A nanobody against a BolA family protein

This site on a BolA family transcriptional regulator from Alphaproteobacteria poses two chemical problems. A helical face rich in leucine, isoleucine and methionine needs shielding from water, while a neighbouring strand presents both positive and negative charges. All structures and effects on binding here are computed, not measured.

Target: MYYNAKYILLQNIIHIMITLLAIETALRALNPTVLKVEDHSYKHANHYKGGDIGVTHIKISIRSDNFSTLTKIQIHQKIYQTLGDILKKGLHAIQIDVL

Starting nanobody: QVQLVESGGGLVQAGGSLRLSCAASGSTSNIYNYGWYRQAPGKQRDFLAVILRDGDPGYADSVKGRFTISRDNAKNTAYLQMNSLKVEDTAVYYCAAMLRLGSGELYWGQGTQVTVSS

Numbering is sequential along each chain, not by an antibody scheme. The nanobody's framework and binding loops (CDR1 to CDR3) lie against the helix, with CDR3 reaching the strand. Each step mutates the template, the best nanobody so far.

The first step is Ser103Gly/Gly104Ala in CDR3, where Ser103 rests on target Tyr42 and Gly104 forms a backbone hydrogen bond with target Asp39. The pair is predicted to outperform the starting design and becomes the template. Both positions now bond to the Asp39 backbone, although binder Met98 leaves target Ile16. The added bond may explain the gain, but neither mutation can be credited alone.

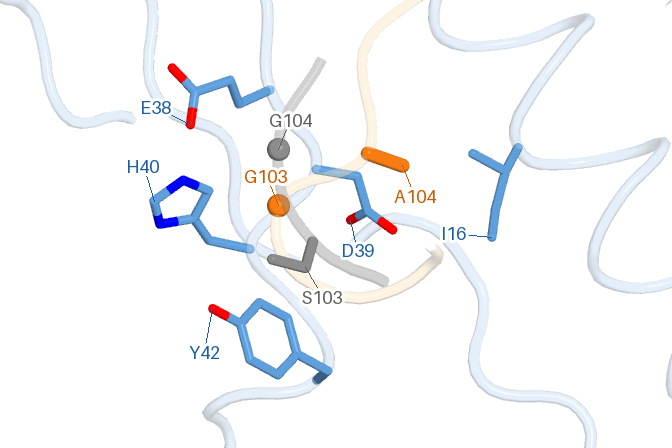
Ser103Gly/Gly104Ala near target Asp39 and Tyr42, with old side chains gray, new ones orange and target residues blue. The close-ups each come from a single predicted structure, whose polar contacts are dashed; the description keeps to bonds found in a majority of the models.

Gly58Tyr replaces a CDR2 glycine that grazes target Leu10 and Ile14. In the modelled complex, it sharply reduces affinity. No reliable binding geometry emerges, perhaps because the ring lacks room beside the helix.

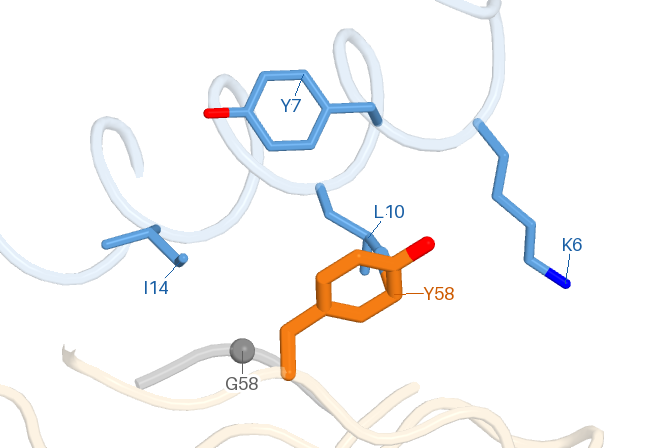
Gly58Tyr with target Lys6, Leu10 and Ile14.

Asp56Tyr/Leu106Ser alters a CDR2 salt bridge to target Lys6 and a CDR3 leucine lying against target Met17, Leu20 and Leu21. The combination greatly impairs predicted binding, leaving the nanobody's placement uncertain. Losing either the charge pair or the nonpolar cover could be responsible.

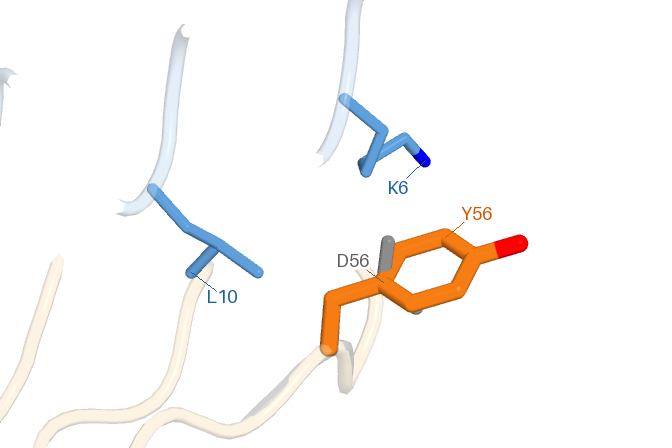
Asp56Tyr near target Lys6 and Leu10, overlaid on the template's pose.

Leu106Pro changes only that leucine, with its three nonpolar partners. With proline in place, predicted binding falls steeply, and no convincing complex forms. Proline has less reach and restricts the backbone, either of which could disturb the packing.

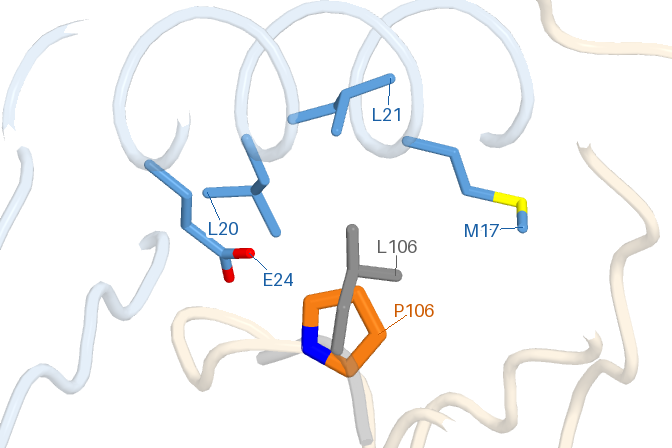
Leu106Pro near target Met17, Leu20 and Leu21, overlaid on the template's pose.

Gly103Asp adds an acid where the backbone bonds to target Asp39. Introduced into the binder, it compromises computed affinity. The aspartate forms a salt bridge with target Lys43 and packs and hydrogen-bonds with Tyr42, but it sits near the like charge of Glu38 and loses the backbone bond. Those costs apparently outweigh the new contacts.

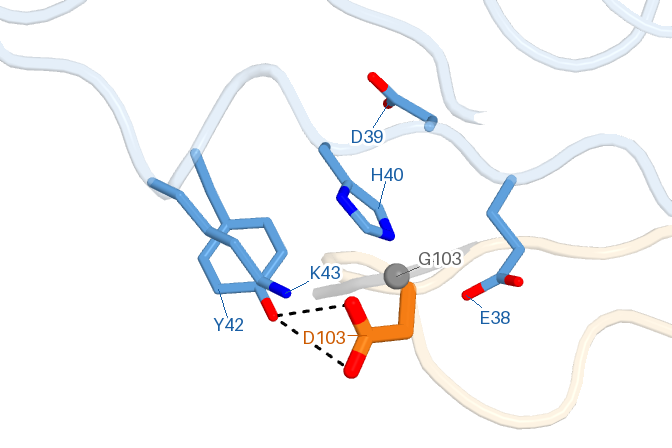
Gly103Asp among target Glu38, Tyr42 and Lys43.

Val50Ile enlarges a CDR2 side chain seated on target Ile14 and Met17. Predicted affinity decreases relative to the template. The isoleucine meets Ile13 and Ile14 instead, while binder Tyr37 loses both its hydrogen bond to the Met17 backbone and its contact with target Leu21. One extra carbon seems enough to shift the helix.

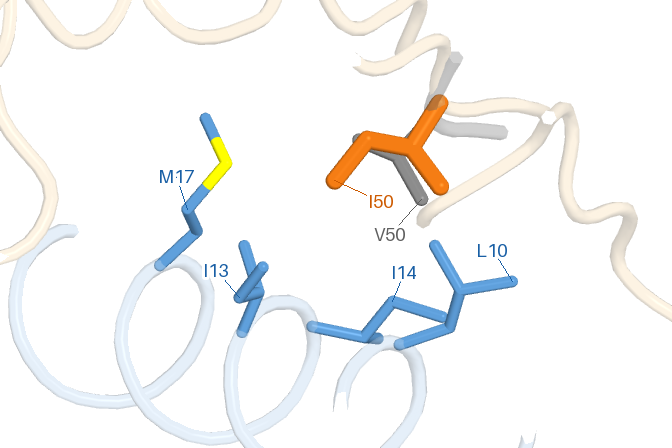
Val50Ile against target Ile13, Ile14 and Met17.

Gly35Trp/Met98Tyr puts aromatic rings at CDR1 and CDR3 positions that only brush target Met17. The variant is predicted to underperform the template badly and has no dependable pose. Crowding is plausible, though either ring could cause it.

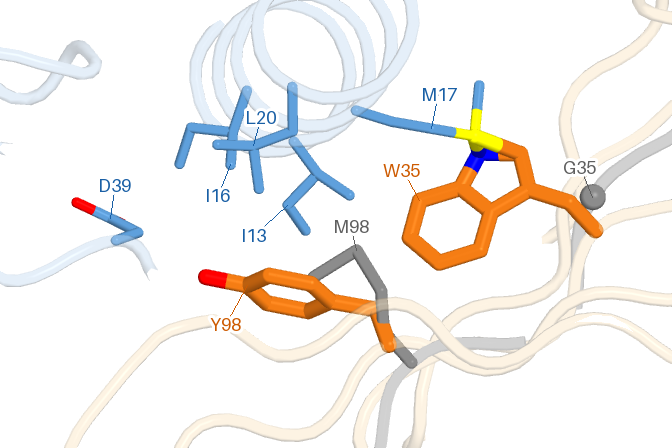
Gly35Trp/Met98Tyr near target Ile13, Met17 and Leu20.

Gly35Arg changes just the glycine beside target Met17. For the modelled complex, this is a strongly affinity-reducing change, with no clear docking arrangement. Arginine would bring both bulk and charge against a nonpolar surface.

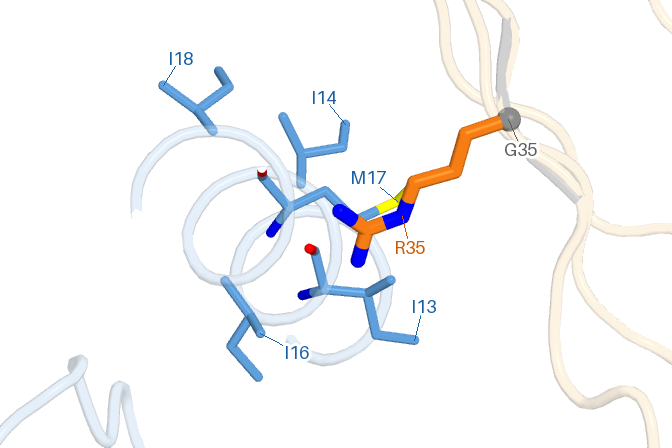
Gly35Arg near target Ile14, Met17 and Ile18, overlaid on the template's pose.

Gly103Thr returns to the glycine bonded to target Asp39. It severely impairs predicted binding. Threonine leans on target Glu38 and the backbone bond disappears, suggesting that a branched side chain resists the required loop shape.

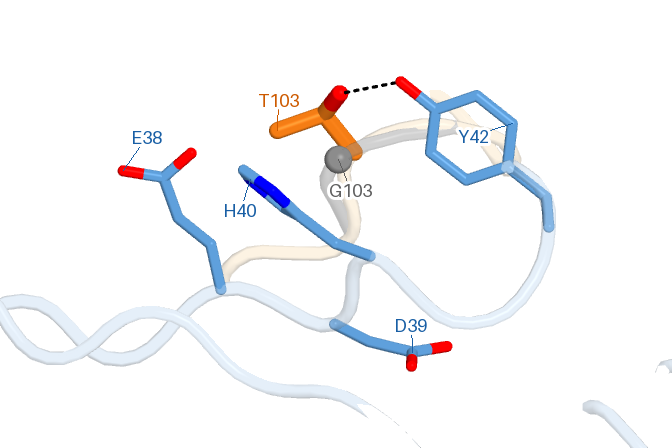
Gly103Thr beside target Glu38 and Asp39.

Gly35Asp places a shorter, acidic side chain at the glancing contact with target Met17. With it in place, computed binding drops sharply and the pose is unresolved. Since both charges fare alike, limited room or the cost of burying any charge is the likely obstacle.

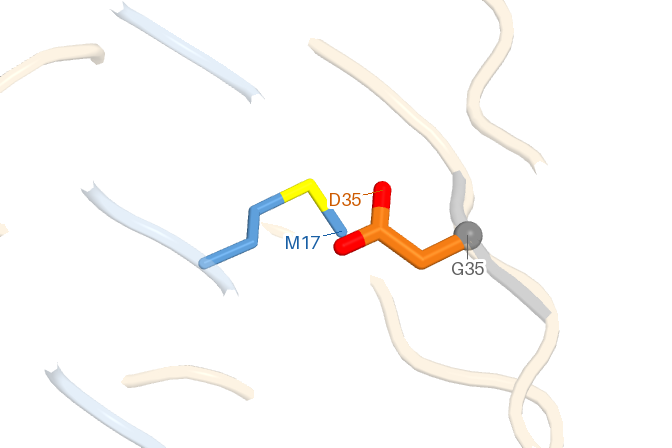
Gly35Asp near target Met17, overlaid on the template's pose.

Gly103Ala adds only a methyl group to the residue bonded to target Asp39. The resulting affinity is predicted to be compromised. Alanine merely skims target Glu38, Asp39, His40 and Tyr42. Like serine, aspartate and threonine, it lacks the backbone bond, which probably depends on glycine's conformational freedom.

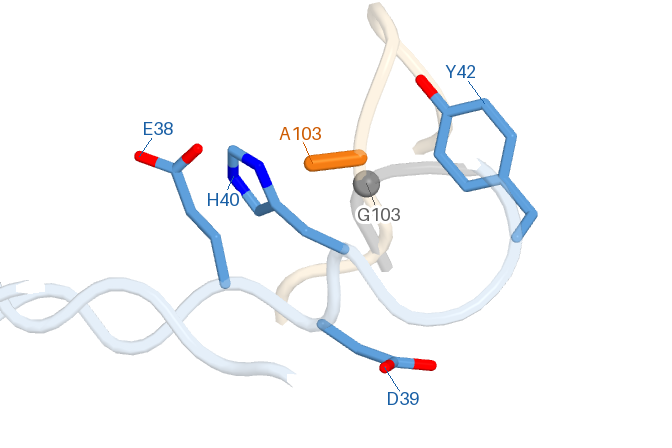
Gly103Ala near target Glu38, Asp39, His40 and Tyr42.

Tyr32Phe/Leu106Ile removes a hydroxyl from a CDR1 ring lightly touching target Ile13 and reshapes the leucine covering target Met17, Leu20 and Leu21. The variant's expected affinity is lower than the template's. Phe32 settles on Ile13, but Ile106 misses Leu21, and binder Tyr37 loses its bond to the Met17 backbone. Leucine's shape may matter, although the two mutations are not separated.

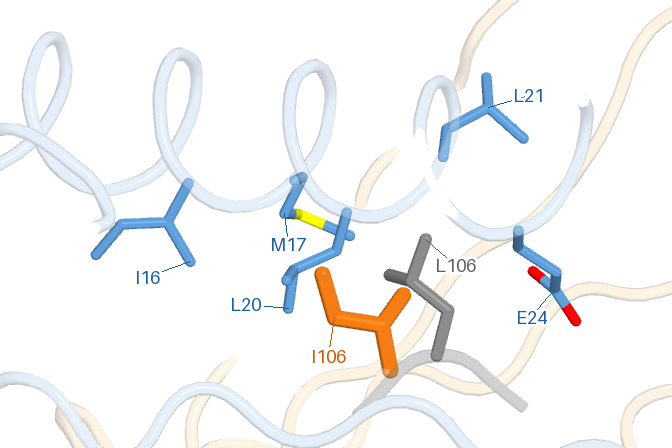
Leu106Ile with target Met17, Leu20 and Leu21.

Glu105Arg reverses a CDR3 charge that forms a salt bridge with target Lys36 but lies close to target Glu38. It outperforms the template in the prediction and is carried forward. Arginine packs along both residues despite sharing the lysine's charge. Binder Arg100 also gains contact with target Tyr42, and the binder's Gly102 backbone bonds to target Lys43. Relief of the repulsion with Glu38 and a resettled loop may together repay the lost salt bridge.

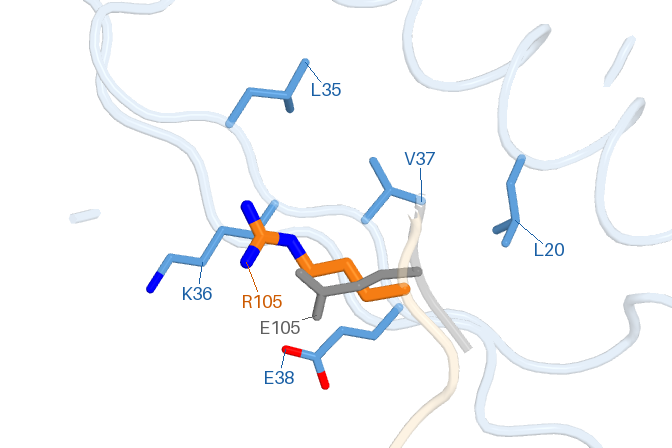
Glu105Arg beside target Lys36 and Glu38.

Asn30Ser/Met98Leu changes a CDR1 residue with no lasting target contact and a methionine that now rests on target Met17. In the modelled complex, the pair reduces affinity. Ser30 likewise finds no steady partner, while Leu98 only skirts target Met17 and Leu20, pointing to looser packing there.

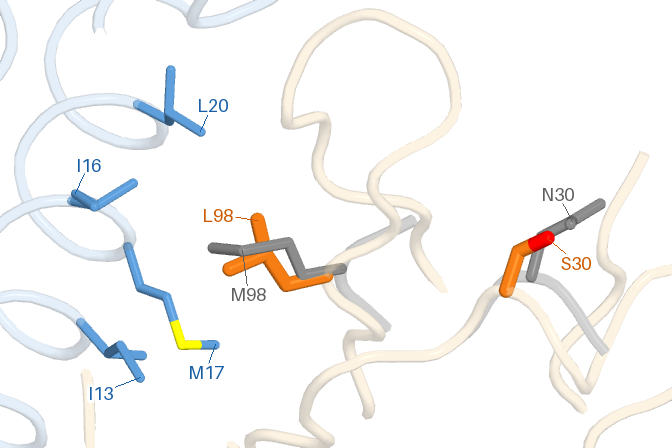
Asn30Ser/Met98Leu with target Ile16, Met17 and Leu20.

Met98Leu alone isolates the change at the target Met17 contact. It impairs predicted binding even without the serine. Leucine again makes only faint contact with Met17 and Leu20, so methionine's longer, flexible chain probably fits better.

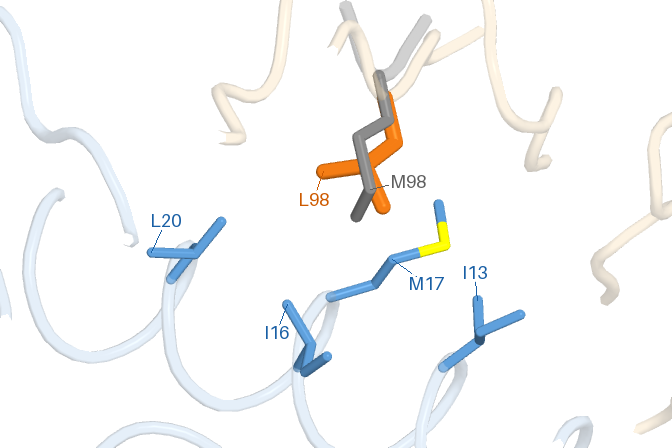
Met98Leu near target Met17 and Leu20.

Pro57Ala replaces a CDR2 proline at the fringe of target Leu10. With alanine in place, predicted binding rises, and this variant becomes the template. Ala57 remains just as peripheral. Elsewhere, binder Tyr32 gains packing on target Ile13, Leu106 on target Leu21, and Gly103 regains its bond to target Asp39. Binder Arg100 leaves target Tyr42, and Gly102 loses bonds to target His40 and Tyr42. A freer backbone may reseat the nanobody, but local contacts do not explain the gain.

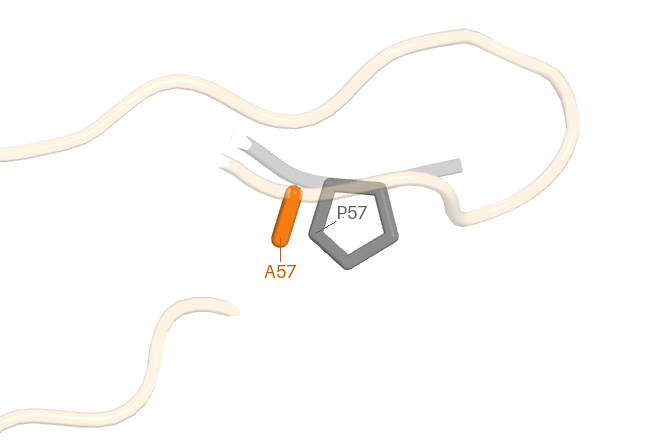
Pro57Ala, with no target residue near enough to be drawn.

Gly58Pro/Gly103Pro stiffens two glycine positions, one grazing target Leu10 and Ile14, the other bonded to target Asp39. Together they severely compromise computed affinity, and no credible pose remains. Proline lacks an amide hydrogen and excludes many glycine conformations, so either loop could be distorted.

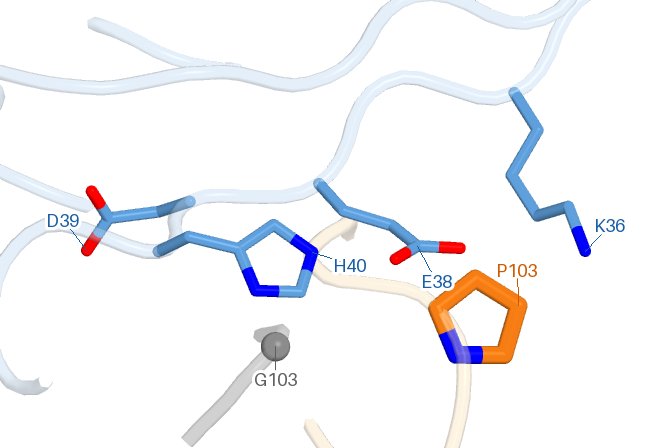
Gly103Pro near target Glu38 and Asp39, overlaid on the template's pose.

Asn33Asp charges a CDR1 residue in light contact with target Ile13 and Met17. Predicted affinity decreases against the template. Asp33 brushes only Ile13. Binder Met98 gains packing on both residues and Gly102 bonds to target His40, but the binder's Tyr32, Phe47 and Gly103 lose contacts with target Ile13, Met17 and Asp39, respectively. A charge beside the nonpolar helix may unsettle the fit.

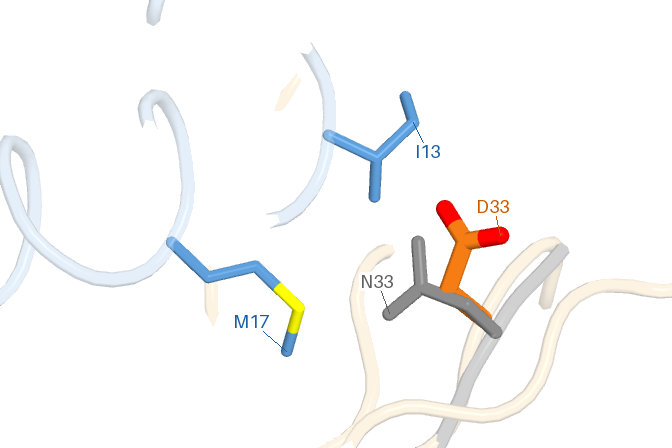
Asn33Asp near target Ile13 and Met17.

The best design overall carries Pro57Ala/Ser103Gly/Gly104Ala/Glu105Arg. It is predicted to bind far better than the start, with moderate confidence in its interface.

Final nanobody: QVQLVESGGGLVQAGGSLRLSCAASGSTSNIYNYGWYRQAPGKQRDFLAVILRDGDAGYADSVKGRFTISRDNAKNTAYLQMNSLKVEDTAVYYCAAMLRLGGARLYWGQGTQVTVSS

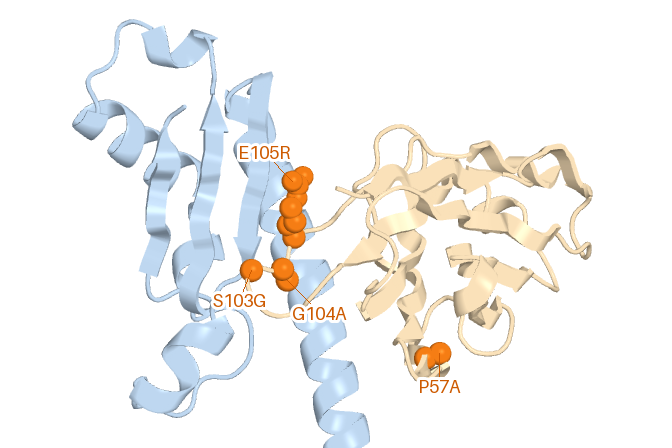
The final complex, with the target pale blue, the binder pale orange and the changed side chains as orange spheres.

The predictions favor closely fitted nonpolar cover for the target helix from Leu10 to Leu21. The binder supplies it through the rings of Tyr32, Tyr37, Phe47 and Trp108, the aliphatic Val50, Leu52, Leu101 and Leu106, and the chain of Arg45. Tyr37 and Trp108 add hydrogen bonds to the target's Met17 backbone and Glu24. Along the strand, the predictions favor binder Gly103 and Ala104 pairing with the target Asp39 backbone, and a long arginine at 105 across target Lys36 and Glu38. They also prefer alanine to proline at binder position 57, methionine to leucine at 98, and glycine kept at 35 and 58. They disfavor side chains at 103, extra bulk at 50, proline at 106, and new charges at 33 or 35 beside the helix.